# Tuning a nanobody against a putative Hpt protein

An arginine stands out in this mostly helical site, offering both a positive charge to pair with and a long side chain to lie against. It belongs to the target, a putative Hpt protein from Pseudomonadota, and the binder is a nanobody. All structures and outcomes here are computed predictions, unchecked by experiment.

Target: MSGDKIVVVIDRDLEDIVPGYIENRHKDIEALRKAVEEGDTETANVLGHRMKGSGAGYGFDEITEIGRHIETSAKSNDIDGVKKGVADLESYLQRVEVTYE

Starting nanobody: QVQLVESGGGLVQAGGSLRLSCAASERISSFNLMGWFRQAPGKEREFVAAISRSGRFTDYADSVKGRFTISRDNNKNTISLQMNSLKPEDTAVYYCAALAGYYDYRDPDDYDHWGQGTQVTVSS

Backbone model:
């Protein structure tokens, strides 16, 4: 990854659960790619909704916004919008570096 | 198949204390998060507390923070909820739940396994 890093400062109390949260978002990317290939907006809607509902609670406001975009795109049957959201999520996860305070 | 069994519910006077326990048929270390939820008549199931596998992360609903304490006992393979300074508004069926994935641990729809519930009734 040659892009600039995105430093996210997270409450140390979350250190125990944040790595698992991030690992599961990589699984979401794979599921979303399949959904895009198949035109499966129902799966994209569900996963977008879950990312929107969880990101900020784990300290990742950007994941909440990406989830919102995917959910909104899926609800309007905009598969190209879902595809862009997936690319944004992948780029974010490759660039994010977590520090705990 | 994972089974969760709550115990320790009952009738208690306002200001009193009660301790709930949840026993699991599998090792509780296999779940990333476990939690307690409650449902009062006519209301939706709501988040009460969650605890991570290590026990170092805990979180509570604002309405119970400072009064309730979630804990885990790996030797007994249980999680517990110590409820102090109980109020009539705490009256509900309390459910134990386990979360293998990583989504919103405050959202009951994200939990994979549920107990059958135990009734807590707080009288004035």
């Amino acid at each position: 990854m040659s892009g600039d890093k995105i430093v996210v400062v997270i409450d140390r109390d979350l250190e125990d659960i944040v790595p698992g949260y991030i690992e599961n978002r990589h699984k979401d990317i794979e599921a979303l790619r399949k959904a895009v290939e198949e035109g499966d907006t129902e799966t994209a809607n569900v996963l977008g909704h879950r990312m929107k509902g969880s990101g900020a609670g784990y300290g990742f406001d950007e994941i909440t916004e990406i989830g919102r975009h995917i959910e909104t795109s899926a609800k309007s049957n905009d598969i190209d919008g879902v595809k862009k959201g997936v690319a944004d999520l992948e780029s974010y996860l490759q660039r994010v570096e977590v520090t705990y305070e | 198949q994972v089974q969760l069994v709550e115990s320790g519910g009952g009738l208690v006077q306002a200001g009193g204390s009660l301790r709930l326990s949840c026993a699991a048929s599998e090792r509780i270390s296999s779940f990333n998060l476990m939690g307690w939820f409650r449902q009062a008549p006519g209301k939706e199931r709501e988040f009460v507390a969650a605890i991570s596998r290590s026990g170092r992360f805990t979180d509570y609903a604002d309405s119970v923070k400072g009064r309730f304490t979630i804990s885990r006992d790996n030797n007994k393979n249980t999680i517990s909820l110590q409820m102090n300074s109980l109020k009539p508004e705490d009256t509900a069926v309390y459910y134990c739940a386990a979360l293998a994935g990583y989504y919103d641990y405050r959202d009951p729809d994200d939990y994979d396994h549920w107990g059958q519930g135990t009734q807590v009734t707080v009288s004035s």

Numbering is sequential along each chain. The arginine is target R50, initially paired with binder D110 in CDR3. Binder Y102 and Y103 lie against the target's helices, while CDR2 meets target L14, D16 and I17. Each variant is built on and compared with the current lead, initially the starting nanobody.

## Y103F+D110Y

The predicted effect is negative. Binder Y103 loses the hydroxyl that can bond to target D28, and D110 loses the charge that pairs with target R50. No reliable pose emerges, so either loss could matter.

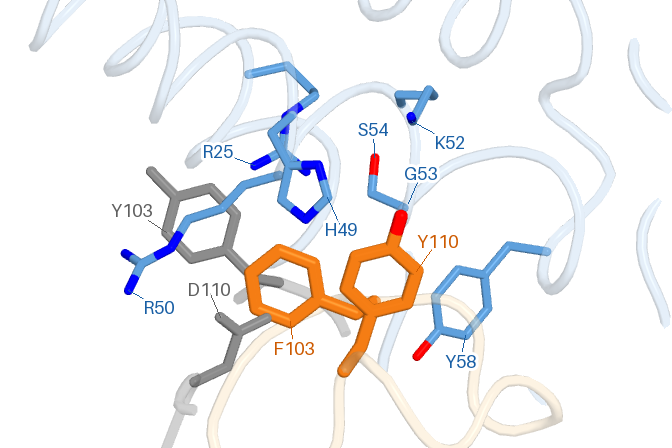
Y103F+D110Y near target R25, R50 and Y58, with old side chains gray, new ones orange and target residues blue. The close-ups each come from a single predicted structure, whose polar contacts are dashed; the text counts only contacts that most of the models share.

## L33M+Y102W+Y103F

This variant is predicted to be very damaging. Binder L33 only grazes the target, but Y102 rests against target I17, G20, Y21 and N24. Tryptophan may be too bulky there, though the placement is uncertain and Y103 changes too.

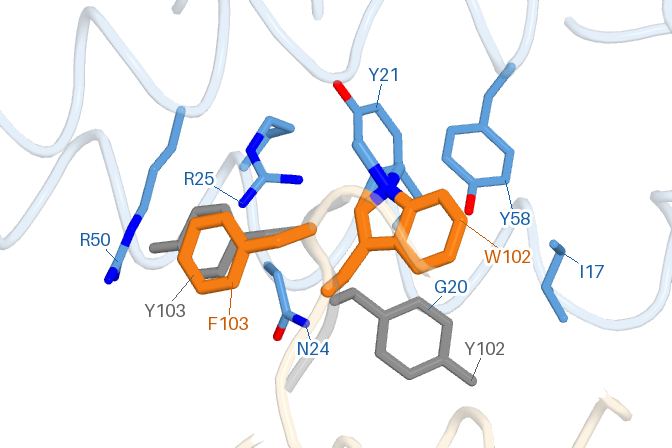
Y102W+Y103F near target I17, Y21, R25 and R50.

## R56G+D104N

The modelled interaction gets much stronger, and this becomes the current lead. Binder G56 gives up the arginine's salt bridge to target D16, N104 brushes target G53 and S54 as the aspartate did, and the D110 bridge to target R50 disappears. These contacts don't explain the gain. Glycine's backbone freedom or removing a charge at 104 might contribute.

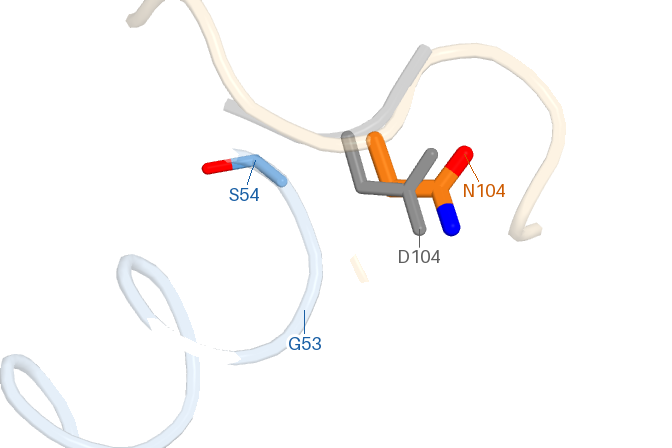
D104N beside target G53 and S54.

## S54I+G56Q+F57Y

The nanobody is predicted to bind far more weakly. Binder I54 puts hydrocarbon against target D16 where serine offered a hydrogen bond, a plausible cost. Q56 adds little, and Y57 keeps target L14 and I17 while trading D16 for D13.

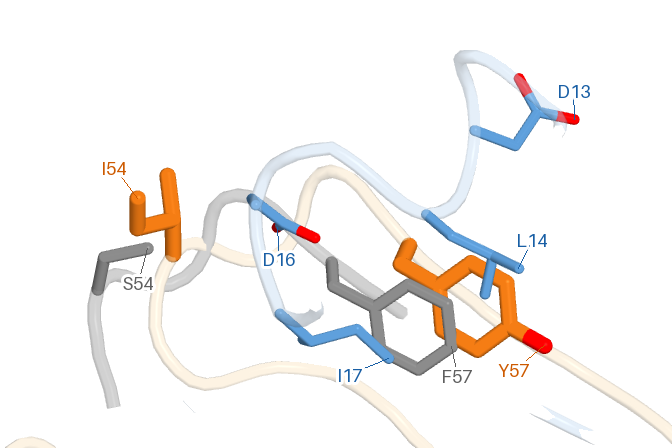
S54I+F57Y near target D13, L14, D16 and I17.

## S52V+G101T+Y102F

Here the predicted effect is strongly negative, with no dependable pose. Valine cannot reproduce binder S52's hydrogen bond to target D16. Threonine also adds bulk near target N24, and Y102 loses its hydroxyl, so the cause is unresolved.

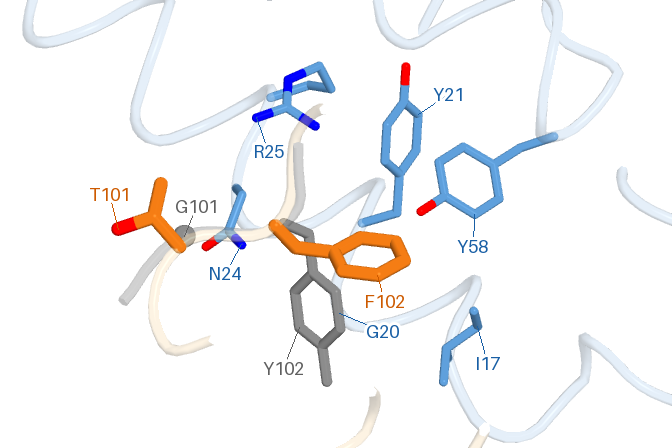
G101T+Y102F near target I17, Y21 and N24.

## S54F+F57G

This pair is predicted to be highly damaging. It removes binder S54's hydrogen bond to target D16 and the ring covering target L14 and I17. The model cannot settle on a pose, so nothing suggests the new ring compensates.

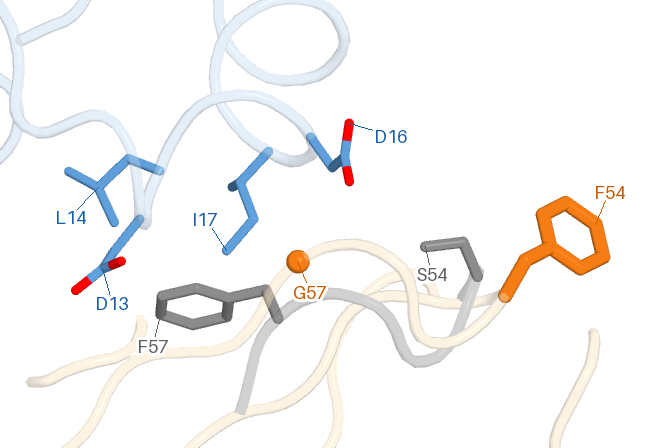
S54F+F57G near target L14, D16 and I17.

## G56E+Y102F+Y103F

The modelled interaction gets much weaker. Both phenylalanines keep most of the tyrosines' contacts, including backbone hydrogen bonds, although F102 leaves target Y58. Binder E56 finds no steady partner and may be repelled by target D16. The missing hydroxyls could also matter.

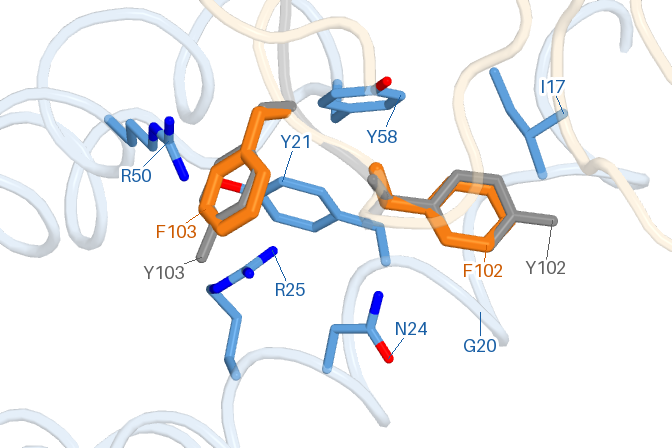
Y102F+Y103F near target Y21, R25, R50 and Y58.

## N32A+L33F

This variant is predicted to bind more tightly and takes over as the current lead. Binder A32 drops a faint contact with target N24, while the larger F33 reaches target I17, a good hydrophobic match.

CDR3 contacts shift too: Y102 leaves target Y58 and Y105 takes it up, N104 settles against target G53, and D112 forms a salt bridge with target R50. The benefit may be partly indirect.

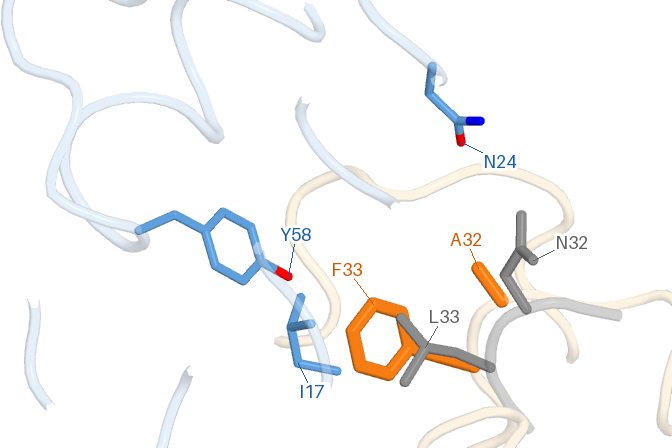
N32A+L33F near target I17, N24 and Y58.

## G101H+Y103L

A large negative effect is predicted, without a trustworthy pose. In the current lead, binder Y103 hydrogen-bonds to target R25 and D28, which leucine's side chain cannot do. Histidine may also crowd the space by target N24.

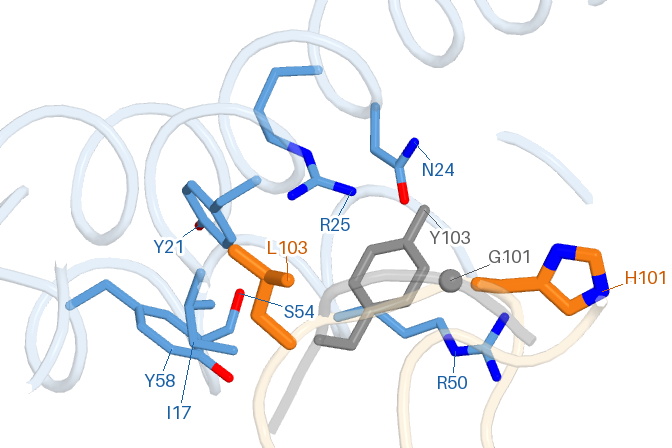
G101H+Y103L laid onto the earlier pose, near target N24, R25 and R50.

## S52G+Y102L+Y103N

Predicted binding is far weaker. The binder loses a hydroxyl directed at target D16 and both rings lying against the helices. Smaller side chains probably cover that surface poorly, but the pose is too uncertain to tell.

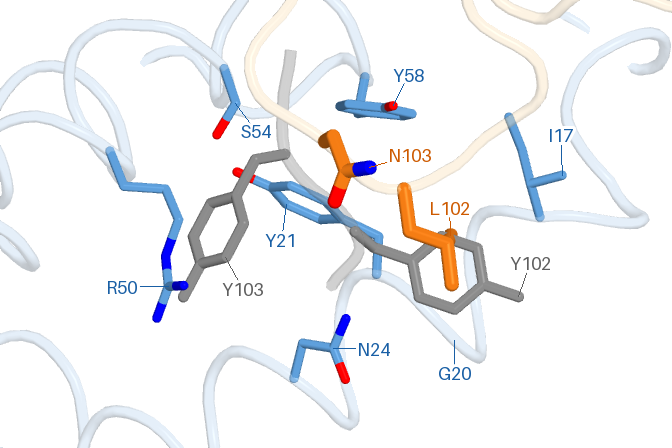
Y102L+Y103N near target I17, Y21, N24 and R50.

## L99A+G101P

These changes are predicted to be severely damaging, and no clear pose results. Binder L99 and G101 only skim target R50 and N24, respectively, so lost contacts explain little. Proline may distort the backbone leading into Y102.

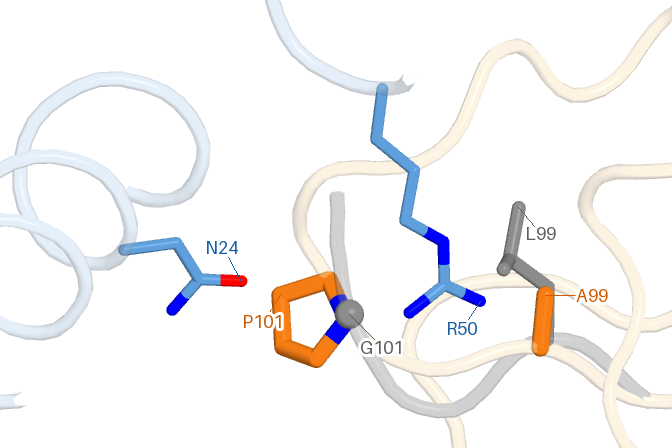
L99A+G101P laid onto the earlier pose, near target N24 and R50.

## G56R+Y105F+D112I

The modelled interaction weakens sharply, even though binder R56 forms salt bridges with target E15 and D16. Meanwhile, binder S52 loses its hydrogen bond to D16, F57 leaves target I17, and I112 abandons target R50. F105 still meets target Y58. The new bridges apparently do not make up for what is lost.

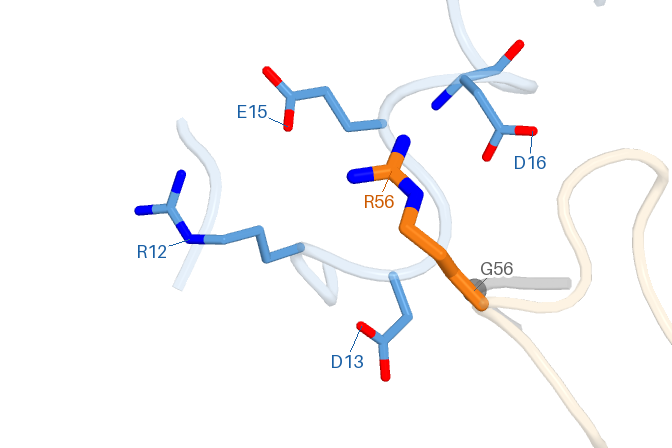
G56R near target D13, E15 and D16, with the old binder laid onto the new pose.

## F33L+N104R+D110E

The predicted effect is very negative, with no credible placement. Leucine removes the binder ring on target I17. Arginine may be too large where N104 hydrogen-bonds to the backbone of target G53, and E110 lengthens a residue whose backbone bonds to target R50.

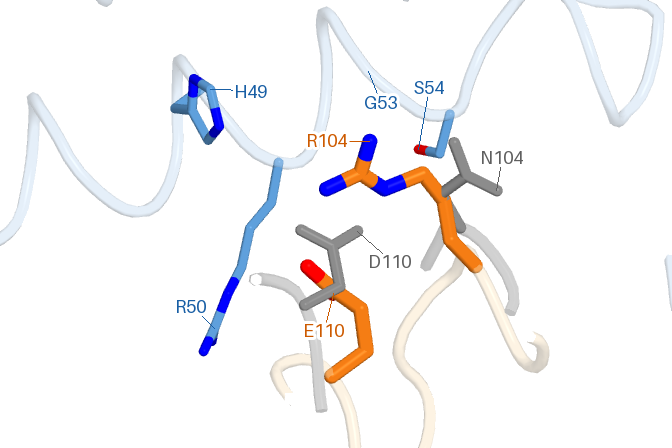
N104R+D110E near target R50, G53 and S54.

## F33L+N104D+D110W

This combination is predicted to bind much more weakly. Binder F33 again loses its ring, aspartate cannot donate asparagine's side-chain hydrogen bond to target G53, and tryptophan replaces an acid near target R50. Without a firm pose, these remain possible explanations.

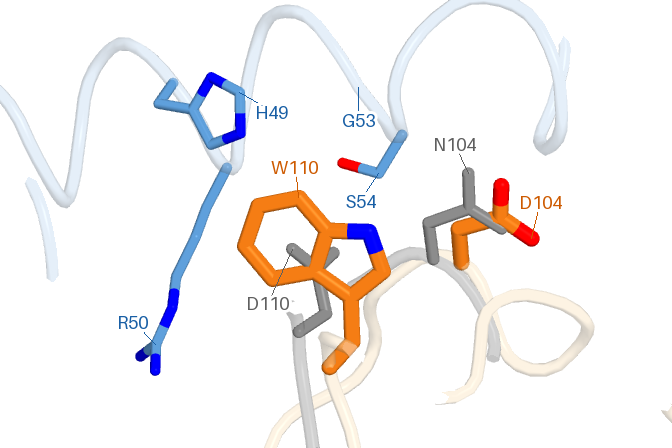
N104D+D110W near target R50, G53 and S54.

## L99A+A100E+Y105P

This set is predicted to be advantageous and becomes the current lead. Binder A99 and E100 make no steady target contact, and P105 only grazes target Y58, where tyrosine packed. N104 also loses its packing on target G53.

The gains are at target R50: binder D110 swaps its backbone hydrogen bond for packing and a salt bridge, and D109 adds a backbone bond. A reshaped CDR3 could explain this. Since L99A is accommodated here, G101P looks the likelier problem in the earlier pairing.

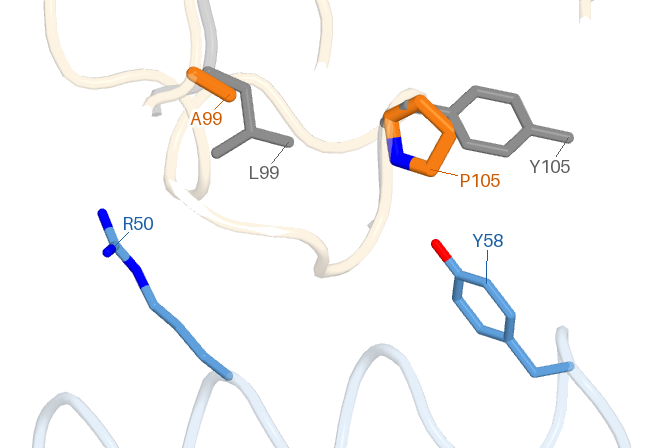
L99A+Y105P near target R50 and Y58.

## F57G+Y111F

The modelled interaction becomes much weaker. Binder position 111 skims target R50 either way, but glycine at 57 retains only a faint touch on target I17. Binder S52 and S54 both lose their hydrogen bonds to target D16, suggesting that the ring also helps position CDR2.

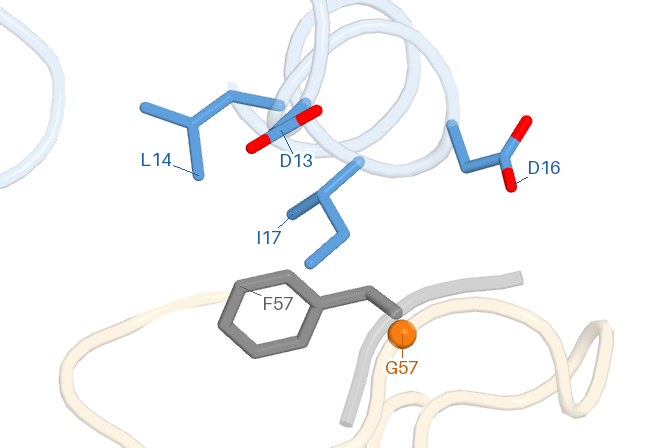
F57G near target L14, D16 and I17.

## G56Y+Y102R

The prediction is strongly negative and yields no convincing pose. Arginine at binder 102 replaces a flat ring with a flexible, charged chain near target I17 and R25. Tyrosine at 56 also removes glycine's backbone freedom.

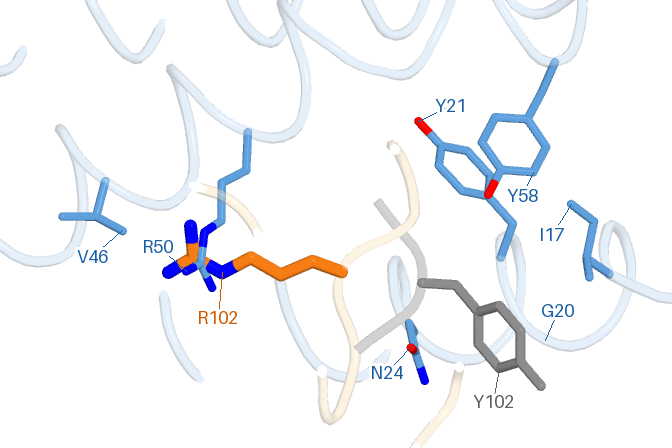
Y102R laid onto the earlier pose, near target I17, Y21 and N24.

## Y102I+D110Y

Much weaker binding is predicted. Binder I102 keeps its backbone hydrogen bonds and reaches target Y58, but loses target I17. Y110 gives up the salt bridge to target R50, and binder S52 no longer bonds to target D16. Both ends of the interface appear to loosen.

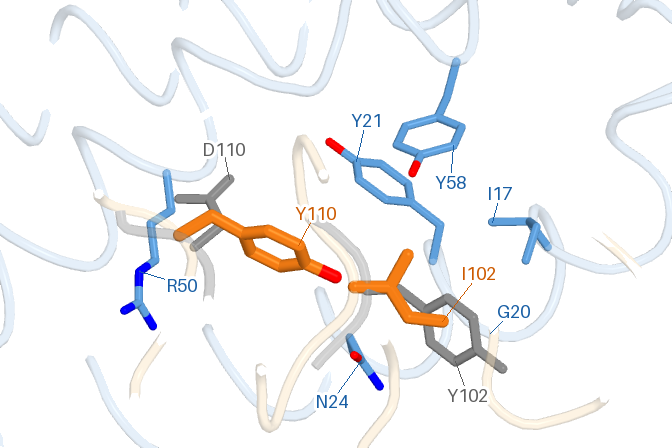
Y102I+D110Y near target I17, Y21, R50 and Y58.

## F57K+Y103Q

This pair is predicted to be very damaging, and its pose is unresolved. Lysine is a poor match for hydrophobic target L14 and I17. Glutamine can hydrogen-bond, but lacks the broad face that binder Y103 lays against target R25 and R50.

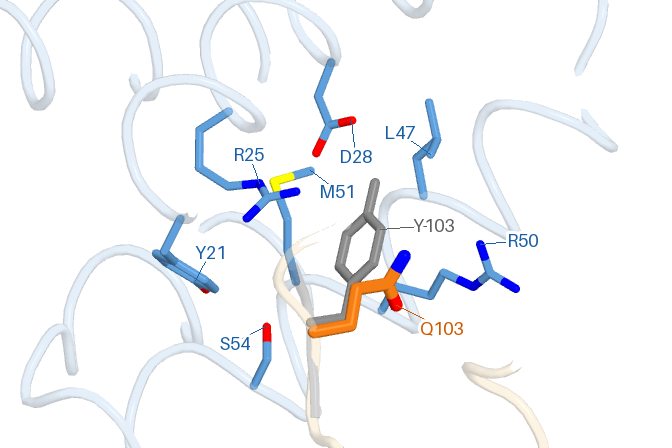
Y103Q laid onto the earlier pose, near target R25, D28 and R50.

## The overall best design

The best design carries R56G+D104N, N32A+L33F and L99A+A100E+Y105P. It is predicted to bind far more tightly than the start, with a confidently modelled interface.

Final nanobody: QVQLVESGGGLVQAGGSLRLSCAASERISSFAFMGWFRQAPGKEREFVAAISRSGGFTDYADSVKGRFTISRDNNKNTISLQMNSLKPEDTAVYYCAAAEGYYNPRDPDDYDHWGQGTQVTVSS

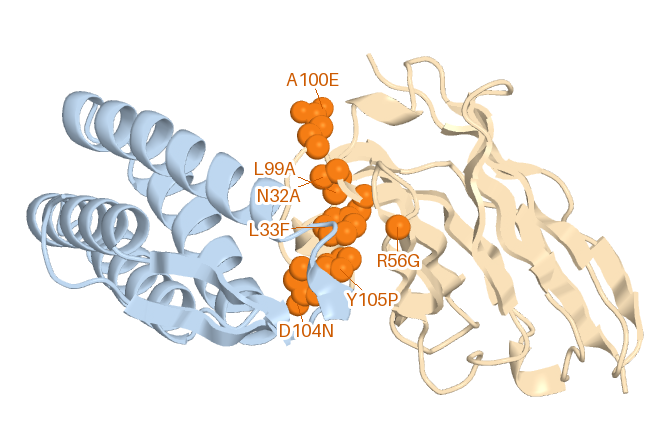
The whole final complex, with the target pale blue, the binder pale orange and side chains that differ from the start as orange spheres.

## What this target wants

Changes always came in groups, so preferences at individual positions are inferences.

On the helices, the predictions favor tyrosines at binder 102 and 103. The first covers target I17, G20, Y21 and N24, while the second lies against target R25 and R50 and hydrogen-bonds to R25 and D28. Every variant replacing either is predicted to be worse, even with phenylalanine.

Around target D16, they favor small hydrogen-bond donors, binder S52 and S54, with glycine at 56. Binder F57 and F33 supply hydrophobic rings for target I17, and F57 also covers L14.

Target R50 suits the acidic binder residues D110 and D112, supported by the backbone of D109. Neutral binder N104 suits the backbone of target G53.

The predictions argue against stripping those rings, enlarging binder G56 or G101, placing hydrophobic side chains at the CDR2 serines, or removing the acids facing target R50. An added salt bridge alone is no assurance of tighter predicted binding.